# Mutations in a minibinder designed against Arabidopsis translation initiation factor 3 subunit I

The starting design was an 88-residue minibinder modelled against Arabidopsis translation initiation factor 3 subunit I, of which the sequence below may be a single domain. All structures and binding effects described here were computed rather than measured.

Target: MAAYLLLALLNWSLIDSVSRSIESVYVQEDSVRTSKEMEIKTSPEEDWFSVVQHESGHFLVGYLLGVLPRHYEIPTLEAVRQNVSNVTGRVEFVGFEFLKQLMKDDVDGQMNQGNISSKTLNNFSCVILGGMVTEHILFGYSEGLYSDIVKLNDVLRWLGFTESEKEAHIKWAVSNTVSLLHSHKEARVSLAETMAKAKPISTCIEAIESAISTHQI

Starting binder: MDFDFDDLIDDVEDEDAILDAIDSLDENDKEDVLEFLEALIANLGLESAMRLIYKMYIQLQENGELSEEKEKKLIMVYFFLMEKRASQ

This is the structural model for those sequences.
């Protein structure tokens, strides 16, 4: 009972922190240049480490929810040091691009709700948030969240969510993503180390499964 | 969850037959796609079917054998299996 309550309080604190970070992105979405790029100075090594952790969050959440990764890229430390072309990483997933194509081909707007289950949308939302939630767990803040929030907002807008529905959905998605990442910390750490070495996806998946099998309670 | 790519390659002929069936799918014929999905689930179970389709995707991609047409069909099949799982 006490351990359950303590875990619930920790998750709630993380959810609140992530929600405040999301709100700050909406306040700043019109910024022509991010003057805040100059407020916090981090080393290239810290920036690179943050990218690795961010992408490992996307990858792991997708894998756990069956939104499976099909490709990923982690920039080299040297590319980060040179700040070439807004260096960042990415993870691509089986199904997400198909979902976008399916939605574009549906000429009847009402068919979007009928063509995708709410659970699939929920899973995609958690995957999109996986990077920023990982950064919050590790660092207490996230700097790599902007593109993720834009992607999530675009999906919800396309589906016709009202602002109230978006807010409720995002709060749920944050809560669920926090719970997933908090309970699978060792798998994420192992995955991040494997991704940092640019190993094939099959090797990354084996790292996740090995960590889950060893840590199972 | 016990997922090992090597363990999933015990019956190459079954994988080739499934891939051939996927290559034959008409993605514009929803009844044809649904019949294939139901048969795949009935023979393997939903979770095993999803793992197999994903394994095939990744192996073809890593071997350089994933054509654009195969990729499109495998992604479609996986997406609908995911939708089926979500409705359970």
């Amino acid at each position: 009972m006490a351990a359950y309550l303590l875990l619930a309080l920790l998750n709630w604190s993380l959810i609140d922190s992530v929600s405040r970070s999301i709100e700050s992105v909406y306040v700043q979405e019109d910024s022509v240049r991010t003057s805040k790029e100059m407020e916090i100075k981090t080393s290239p090594e810290e920036d690179w480490f943050s990218v690795v952790q961010h992408e490992s969050g996307h990858f792991l959440v997708g894998y756990l929810l069956g939104v499976l990764p099909r490709h990923y890229e982690i920039p080299t430390l040297e590319a980060v040091r040179q700040n070439v072309s807004n260096v960042t990483g990415r993870v691509e997933f089986v199904g997400f691009e198909f979902l976008k194509q399916l939605m574009k081909d549906d000429v009847d707007g009402q068919m979007n709700q009928g063509n995708i289950s709410s659970k699939t949308l929920n899973n995609f939302s958690c995957v999109i948030l996986g990077g920023m939630v990982t950064e919050h767990i590790l660092f207490g803040y996230s700097e790599g969240l902007y593109s993720d929030i834009v992607k999530l907002n675009d999906v919800l807008r396309w589906l016709g969510f009202t602002e109230s529905e978006k807010e409720a959905h995002i709060k749920w998605a944050v809560s669920n993503t926090v719970s997933l990442l908090h309970s699978h910390k060792e798998a994420r750490v192992s995955l991040a180390e494997t991704m940092a070495k640019a190993k094939p996806i099959s090797t990354c998946i084996e790292a996740i499964e090995s960590a889950i099998s060893t840590h199972q309670i | 969850m016990d997922f090992d790519f090597d363990d999933l390659i015990d019956d190459v002929e079954d994988e080739d037959a499934i891939l051939d069936a996927i290559d034959s799918l008409d993605e514009n014929d929803k009844e044809d796609v649904l019949e294939f999905l139901e048969a795949l689930i009935a023979n393997l179970g939903l979770e095993s079917a999803m793992r197999l389709i994903y394994k095939m995707y990744i192996q073809l991609q890593e071997n350089g054998e994933l054509s654009e047409e195969k990729e499109k069909k495998l992604i479609m099949v996986y997406f609908f299996l995911m939708e089926k799982r979500a409705s359970q």

The binder sat on the target through its third and fourth helices and its N-terminal loop. Helix 3 reached target L68, P69, R70 and I201. Helix 4 lay across a largely nonpolar surface formed by target V94, G95, F98 and F124, then continued to S117, K119 and T120. The loop rested against the target helix bearing S202, I205 and E209. Each mutant was built from the current lead, initially this design, and compared with it.

## 1. I75R

Binder I75, in helix 4, packed against target V94 and F98. The predicted effect of I75R on affinity was strongly detrimental, and the mutation was dropped. No reliable binding arrangement emerged. Burying a long, charged side chain against these nonpolar residues was probably too costly.

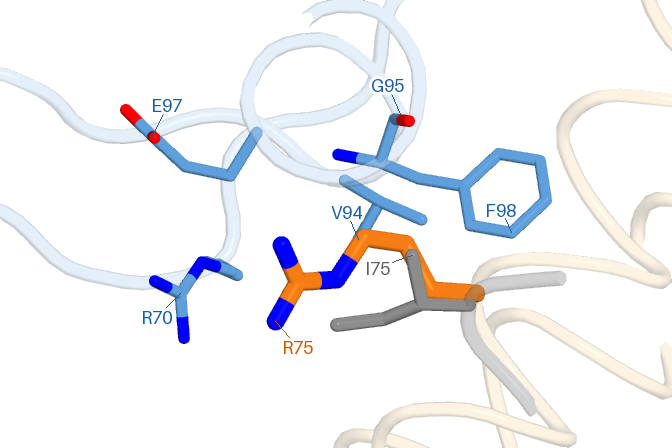
I75R overlaid on the earlier pose near target R70, V94 and F98, with the old side chain gray, the new one orange and target residues blue. In every panel, a dashed line is a polar contact in that particular model; the text goes by what most predictions agree on, which may be fewer bonds.

## 2. D2N

Binder D2, in the N-terminal loop, only grazed target E209. D2N yielded a binder predicted to be equivalent to the current lead and was not kept. The asparagine brushed target Y63 and E209. Removing a negative charge near a glutamate might have helped, but the contact was probably too marginal to matter.

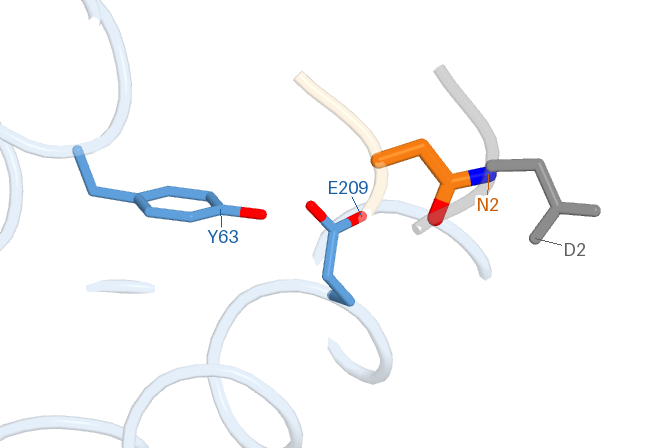
D2N near target Y63 and E209, with the old binder overlaid on the new pose.

## 3. D2S/Y78F

Binder D2 lay at the edge of target E209, while Y78 in helix 4 contacted target G66, L68 and V94 and hydrogen-bonded to the G66 backbone. Modelled binding held steady with D2S/Y78F, and the lead was unchanged. The serine made no lasting contact. The phenylalanine lost G66 but retained L68 and V94, and binder M82 gained target G95. In this pair the hydroxyl at position 78 appeared dispensable.

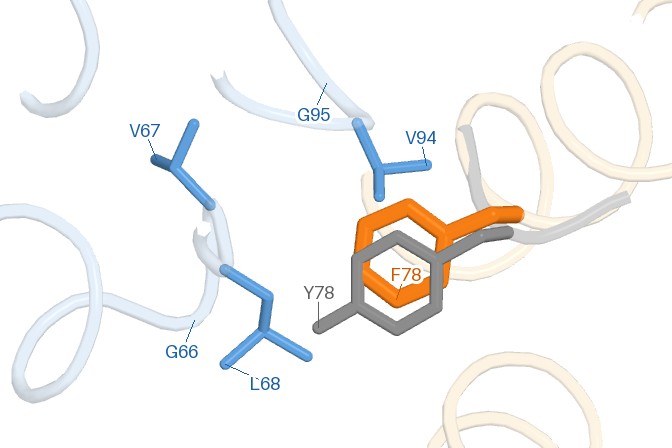
Y78F beside target G66, L68, V94 and G95.

## 4. F79L

Binder F79, in helix 4, rested on target G95, F98 and L102. No effect on affinity was expected from F79L, which was set aside. Of those partners, leucine retained only F98. Binder I75 also lost target V94, while binder E62 gained target P200. A smaller hydrophobic side chain evidently sufficed.

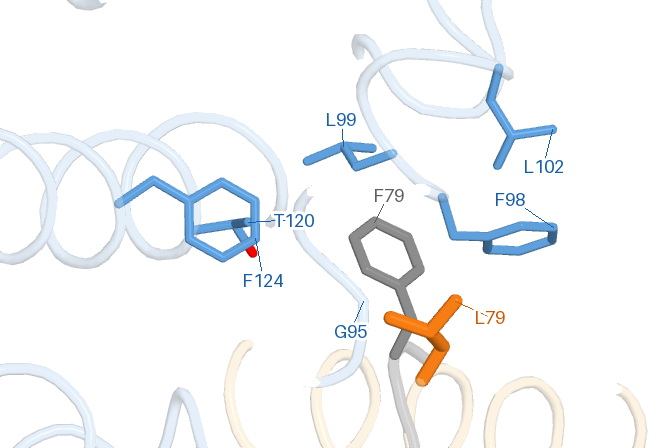
F79L among target G95, F98, L102 and F124.

## 5. Q61H/F79W

Binder Q61, in helix 3, hydrogen-bonded to the backbone of target R70, and F79 covered target G95, F98 and L102. Q61H/F79W gave a binder computed to match the current lead and was not adopted. Histidine lost the hydrogen bond and scarcely reached R70, whereas tryptophan extended the packing to target L99, I116 and F124. A loss and a gain may have cancelled, although neither was tested alone.

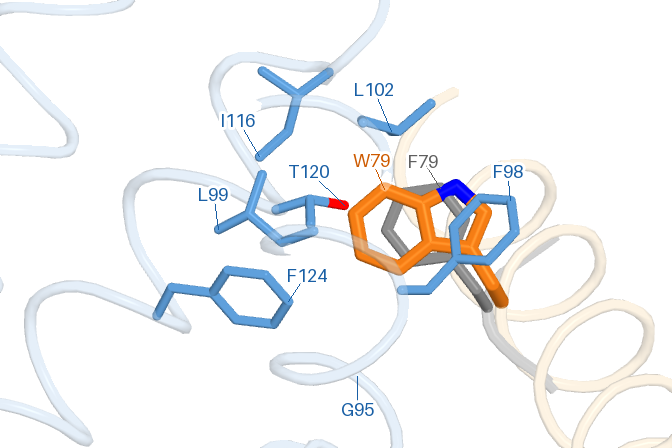
F79W among target G95, F98, L99, L102, I116 and F124.

## 6. F3T/F79W

Binder F3, in the N-terminal loop, lay against target E209, and F79 against target G95, F98 and L102. Predicted binding improved with F3T/F79W, which became the current lead. Threonine contacted target E209 and S210, and tryptophan contacted G95, F98, I116 and F124. Binder F5 gained packing and a backbone hydrogen bond with target E206, and binder L8 reached E209. A small polar residue may have let the loop settle on this acidic helix while the larger ring filled the nonpolar patch, but the credit could not be divided.

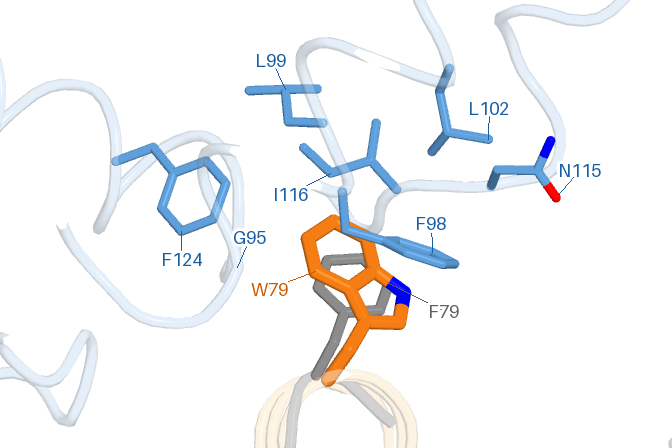
F79W beside target G95, F98, I116 and F124.

## 7. Q88M

Binder Q88, the C-terminal residue, had no persistent contact with the target. The computed effect of Q88M on affinity was negligible, and it was not retained. Methionine only skimmed target K119, so the chain end probably lay too far out to contribute.

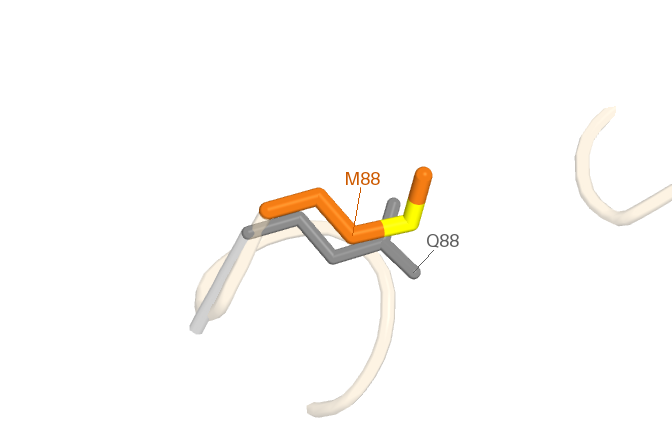
Q88M, with no target residue near enough to be drawn.

## 8. D4K/A86Q

Binder D4, in the loop, sat near the like-charged target E206, and A86 in helix 4 packed against target K119. D4K/A86Q was predicted to yield a much looser binder and was discarded. Glutamine still touched K119, but lysine formed no salt bridge or other stable contact. Binder F5 lost target S202 and E206, including its backbone hydrogen bond. The charge reversal may have unsettled the loop, though a cost from enlarging residue 86 could not be excluded.

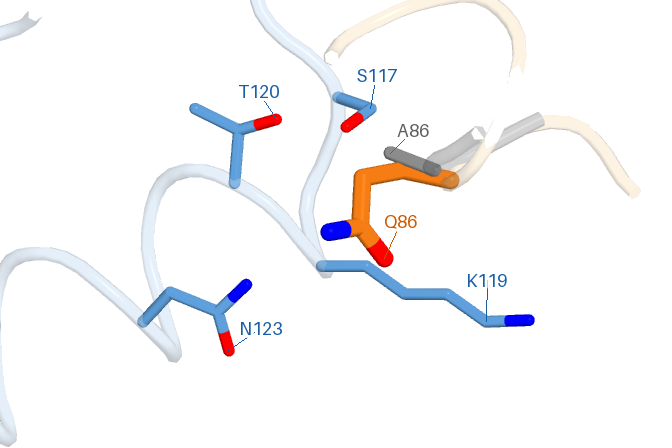
A86Q near target S117, K119, T120 and N123.

## 9. I58K/A86F

Binder I58, in helix 3, contacted target I201, and A86 contacted target K119. Modelled binding deteriorated sharply with I58K/A86F, and the lead stood. The mutant could not be placed on the target with confidence. A charge against I201, a bulky ring in place of a methyl group, or both could have been responsible.

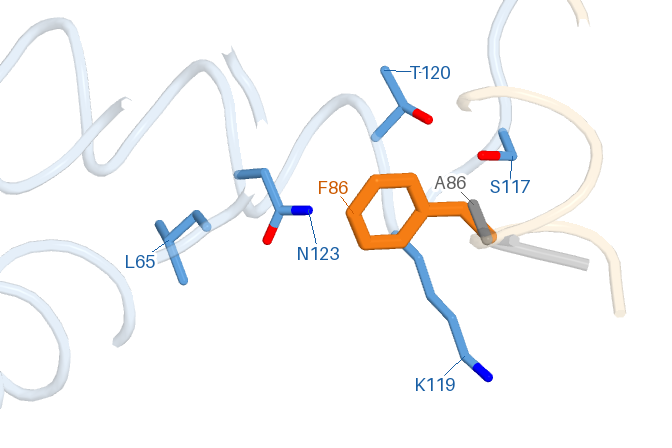
A86F overlaid on the earlier pose near target L65, K119, T120 and N123.

## 10. Y54E/A86P

Binder Y54, in helix 3, packed against target L68, P69 and I205 and hydrogen-bonded to the P69 backbone; A86 touched target K119. The expected effect of Y54E/A86P on affinity was severely detrimental, and the pair was rejected. The binder adopted a different pose, with glutamate against target L5 and proline making no steady contact. Losing the aromatic ring plausibly removed an anchor, and proline may also have distorted the end of helix 4.

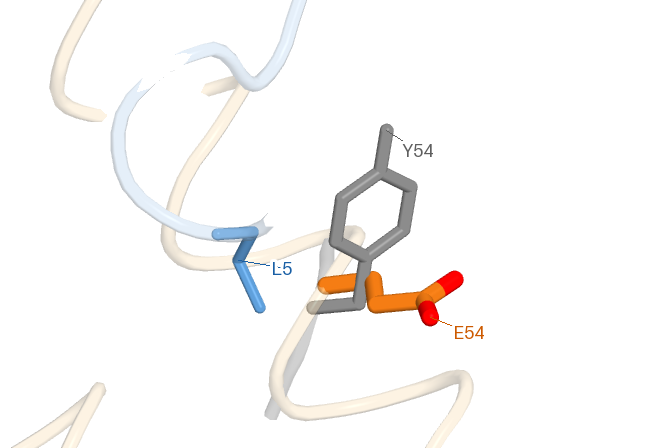
Y54E near target L5, with the old binder overlaid on the new pose.

## 11. L74F

Binder L74, in helix 4, had no regular target partner. L74F yielded a binder predicted to be much tighter and became the current lead, carrying F3T and F79W forward. Phenylalanine also stayed clear of the target. Elsewhere, binder T3 gained a backbone hydrogen bond to target S210, binder R51 a salt bridge with target E209, and binder I58 contact with target S202, while binder L8 left E209. The ring may have adjusted the binder's internal packing, but direct contacts did not explain the gain.

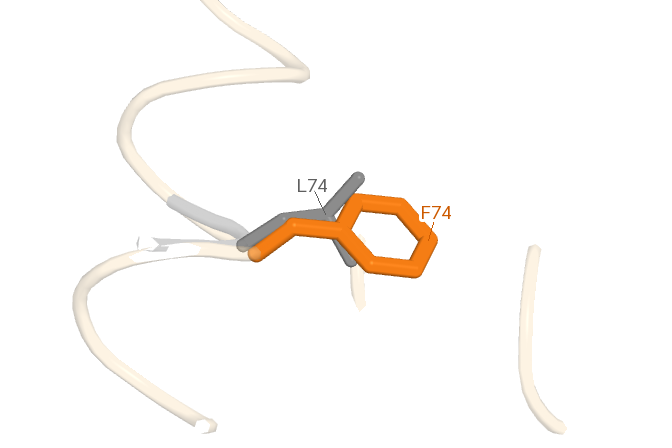
L74F, with no target residue near enough to be drawn.

## 12. I75N

Binder I75 still rested on target V94 and F98. Computed binding deteriorated greatly with I75N, which was dropped. No dependable pose was found. Since a small neutral amide fared as poorly as arginine, the likely requirement was hydrophobicity, beyond merely avoiding charge or bulk.

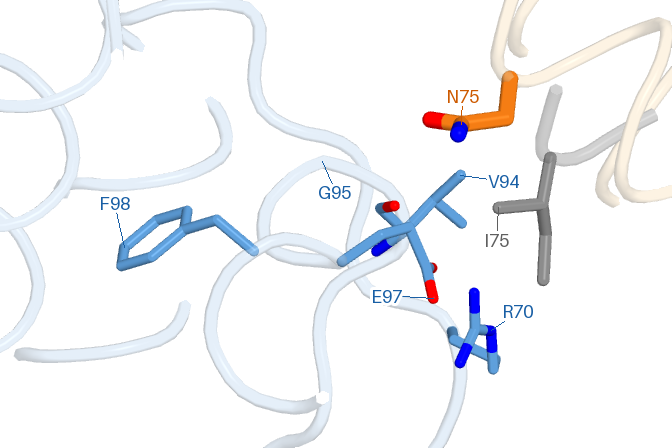
I75N near target R70, V94, E97 and F98.

## 13. M76A

Binder M76, in helix 4, now touched target F98 only lightly. The predicted effect of M76A on affinity was detrimental, and methionine was kept. Alanine made no stable contact. Farther away, binder T3 lost its packing with target E209 and its backbone hydrogen bond to S210, and binder D4 moved away from target E206. Methionine may have helped seat the binder, although its slight contact hardly accounted for the result.

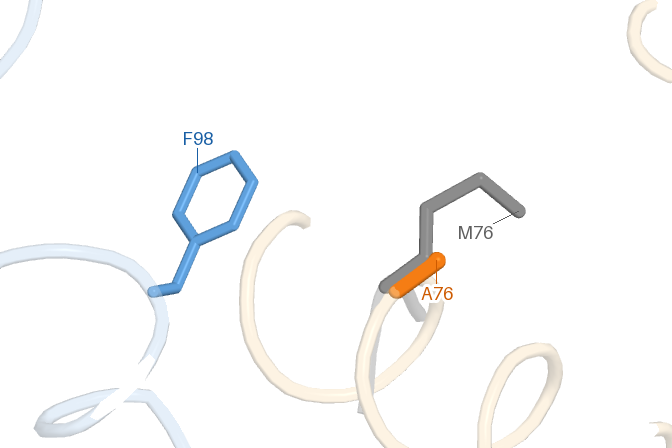
M76A beside target F98.

## 14. Q61I

Binder Q61 formed a hydrogen bond with the backbone of target R70. Q61I gave a far looser binder in the prediction and was not adopted. Isoleucine only grazed R70, and the loop lost the same contacts as with M76A, although binder Y57 gained target V94 and binder W79 gained target L102. Histidine had also lacked the hydrogen bond yet was tolerated alongside F79W, so placing a nonpolar, branched residue at this polar site may have added to the cost.

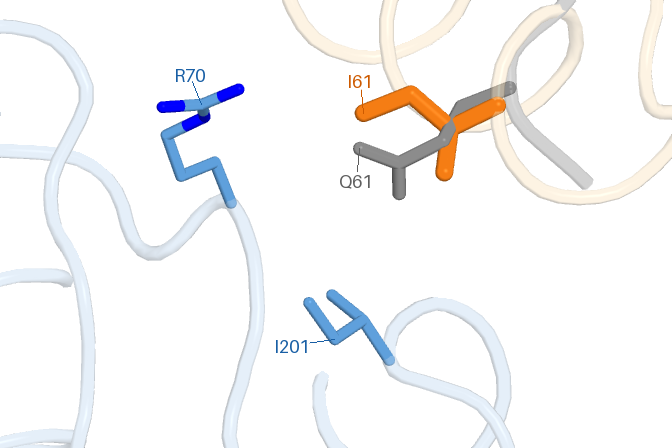
Q61I near target R70 and I201.

## 15. E71D

Binder E71, in helix 4, formed a salt bridge with target R70. Modelled binding weakened with E71D, leaving the lead in place. Aspartate preserved the bridge and binder W79 gained target L102, but the loop again lost those contacts around target E206, E209 and S210. The shorter side chain may have shifted the binder in order to reach R70.

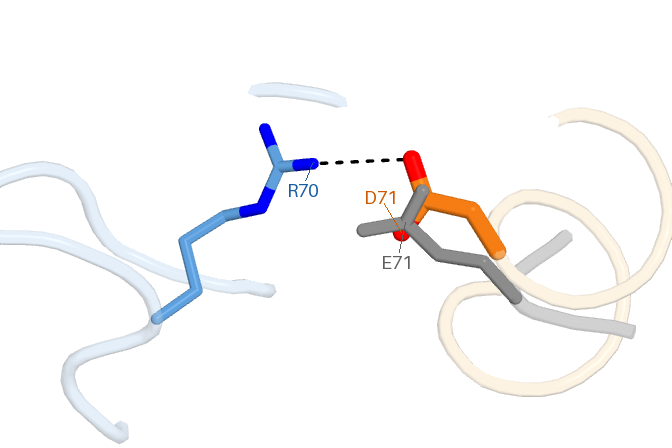
E71D beside target R70.

## 16. K55R

Binder K55, in helix 3, made no sustained contact with the target. K55R was expected to be detrimental to affinity and was not kept. Arginine likewise found no partner. Binder E62 gained target P200, but binder T3 lost its backbone bond to target S210, and binder D4 and F5 withdrew from target E206 and S202, respectively. Nothing at position 55 itself explained the decline.

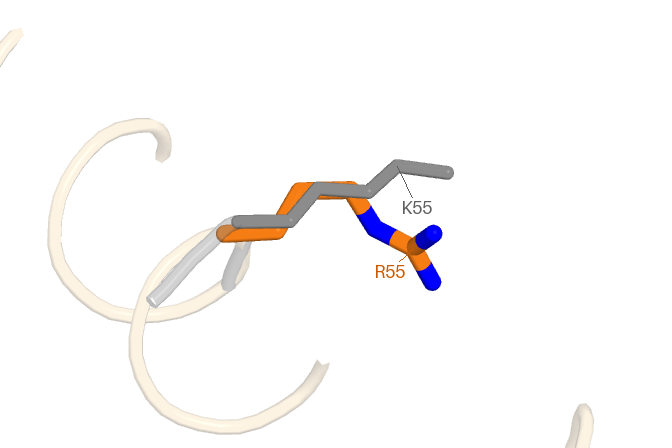
K55R, with no target residue near enough to be drawn.

## 17. E83Y

Binder E83, in helix 4, hydrogen-bonded to target S117 and T120. E83Y produced a binder predicted to be much looser and was discarded. The complex had no well-defined arrangement. A bulky phenol probably could neither fit the site nor replace the carboxylate as an acceptor for both hydroxyls.

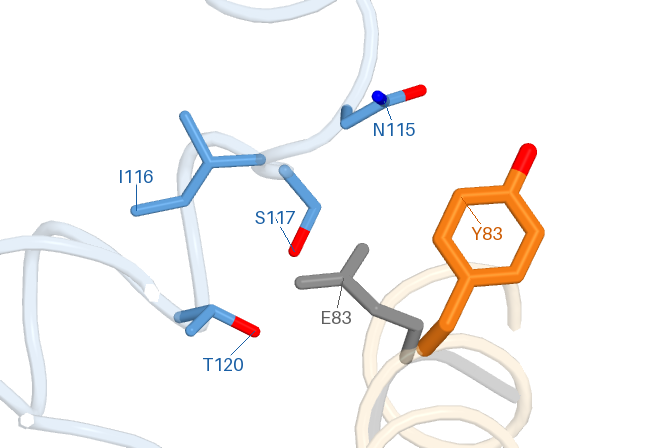
E83Y overlaid on the earlier pose near target N115, I116, S117 and T120.

## 18. M76K

Binder M76 lay at the fringe of target F98. Computed binding deteriorated with M76K, and the lead was retained. Lysine packed against F98, yet the loop lost the same contacts as with M76A. Touching F98 was therefore not enough, and the two substitutions together suggested a preference for a long, uncharged side chain.

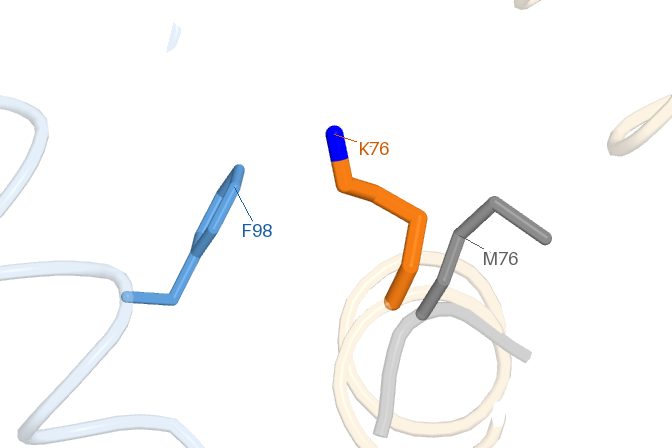
M76K beside target F98.

## What the target wants from a binder

The best design was F3T/L74F/F79W, with a confidently modelled interface and predicted binding far better than at the start.

Final binder: MDTDFDDLIDDVEDEDAILDAIDSLDENDKEDVLEFLEALIANLGLESAMRLIYKMYIQLQENGELSEEKEKKFIMVYWFLMEKRASQ

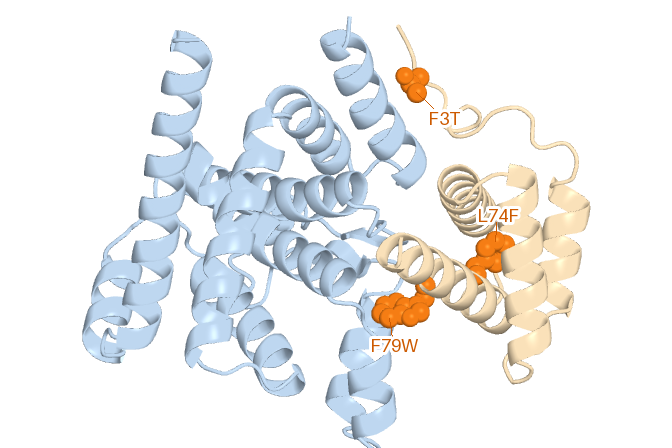
The final complex, with the target pale blue, the binder pale orange and side chains that differ from the start as orange spheres.

The predictions favored a hydrophobic face on binder helix 4. Position 75 needed a nonpolar side chain against target V94 and F98, and methionine was preferred at 76. Position 79 accepted leucine, phenylalanine or tryptophan, and 78 accepted either aromatic ring tried. Phenylalanine at 74 gave the largest predicted gain without touching the target.

Around that face, the models favored polar side chains of the right reach: binder Q61 for the backbone of target R70, E71 for its charge, and E83 for target S117 and T120. The best design also placed binder T3 and F5 along the target's acidic helix and paired binder R51 with target E209. Loop contacts there receded in several mutants predicted to bind more weakly, while changes at binder positions 2 and 88 mattered little.

The predictions disfavored polar or charged residues at 75, isoleucine at 61, tyrosine at 83, and even the conservative E71D and K55R. They also supported keeping binder D4, Y54, I58 and A86, although these were changed only in pairs and their separate contributions remained unresolved.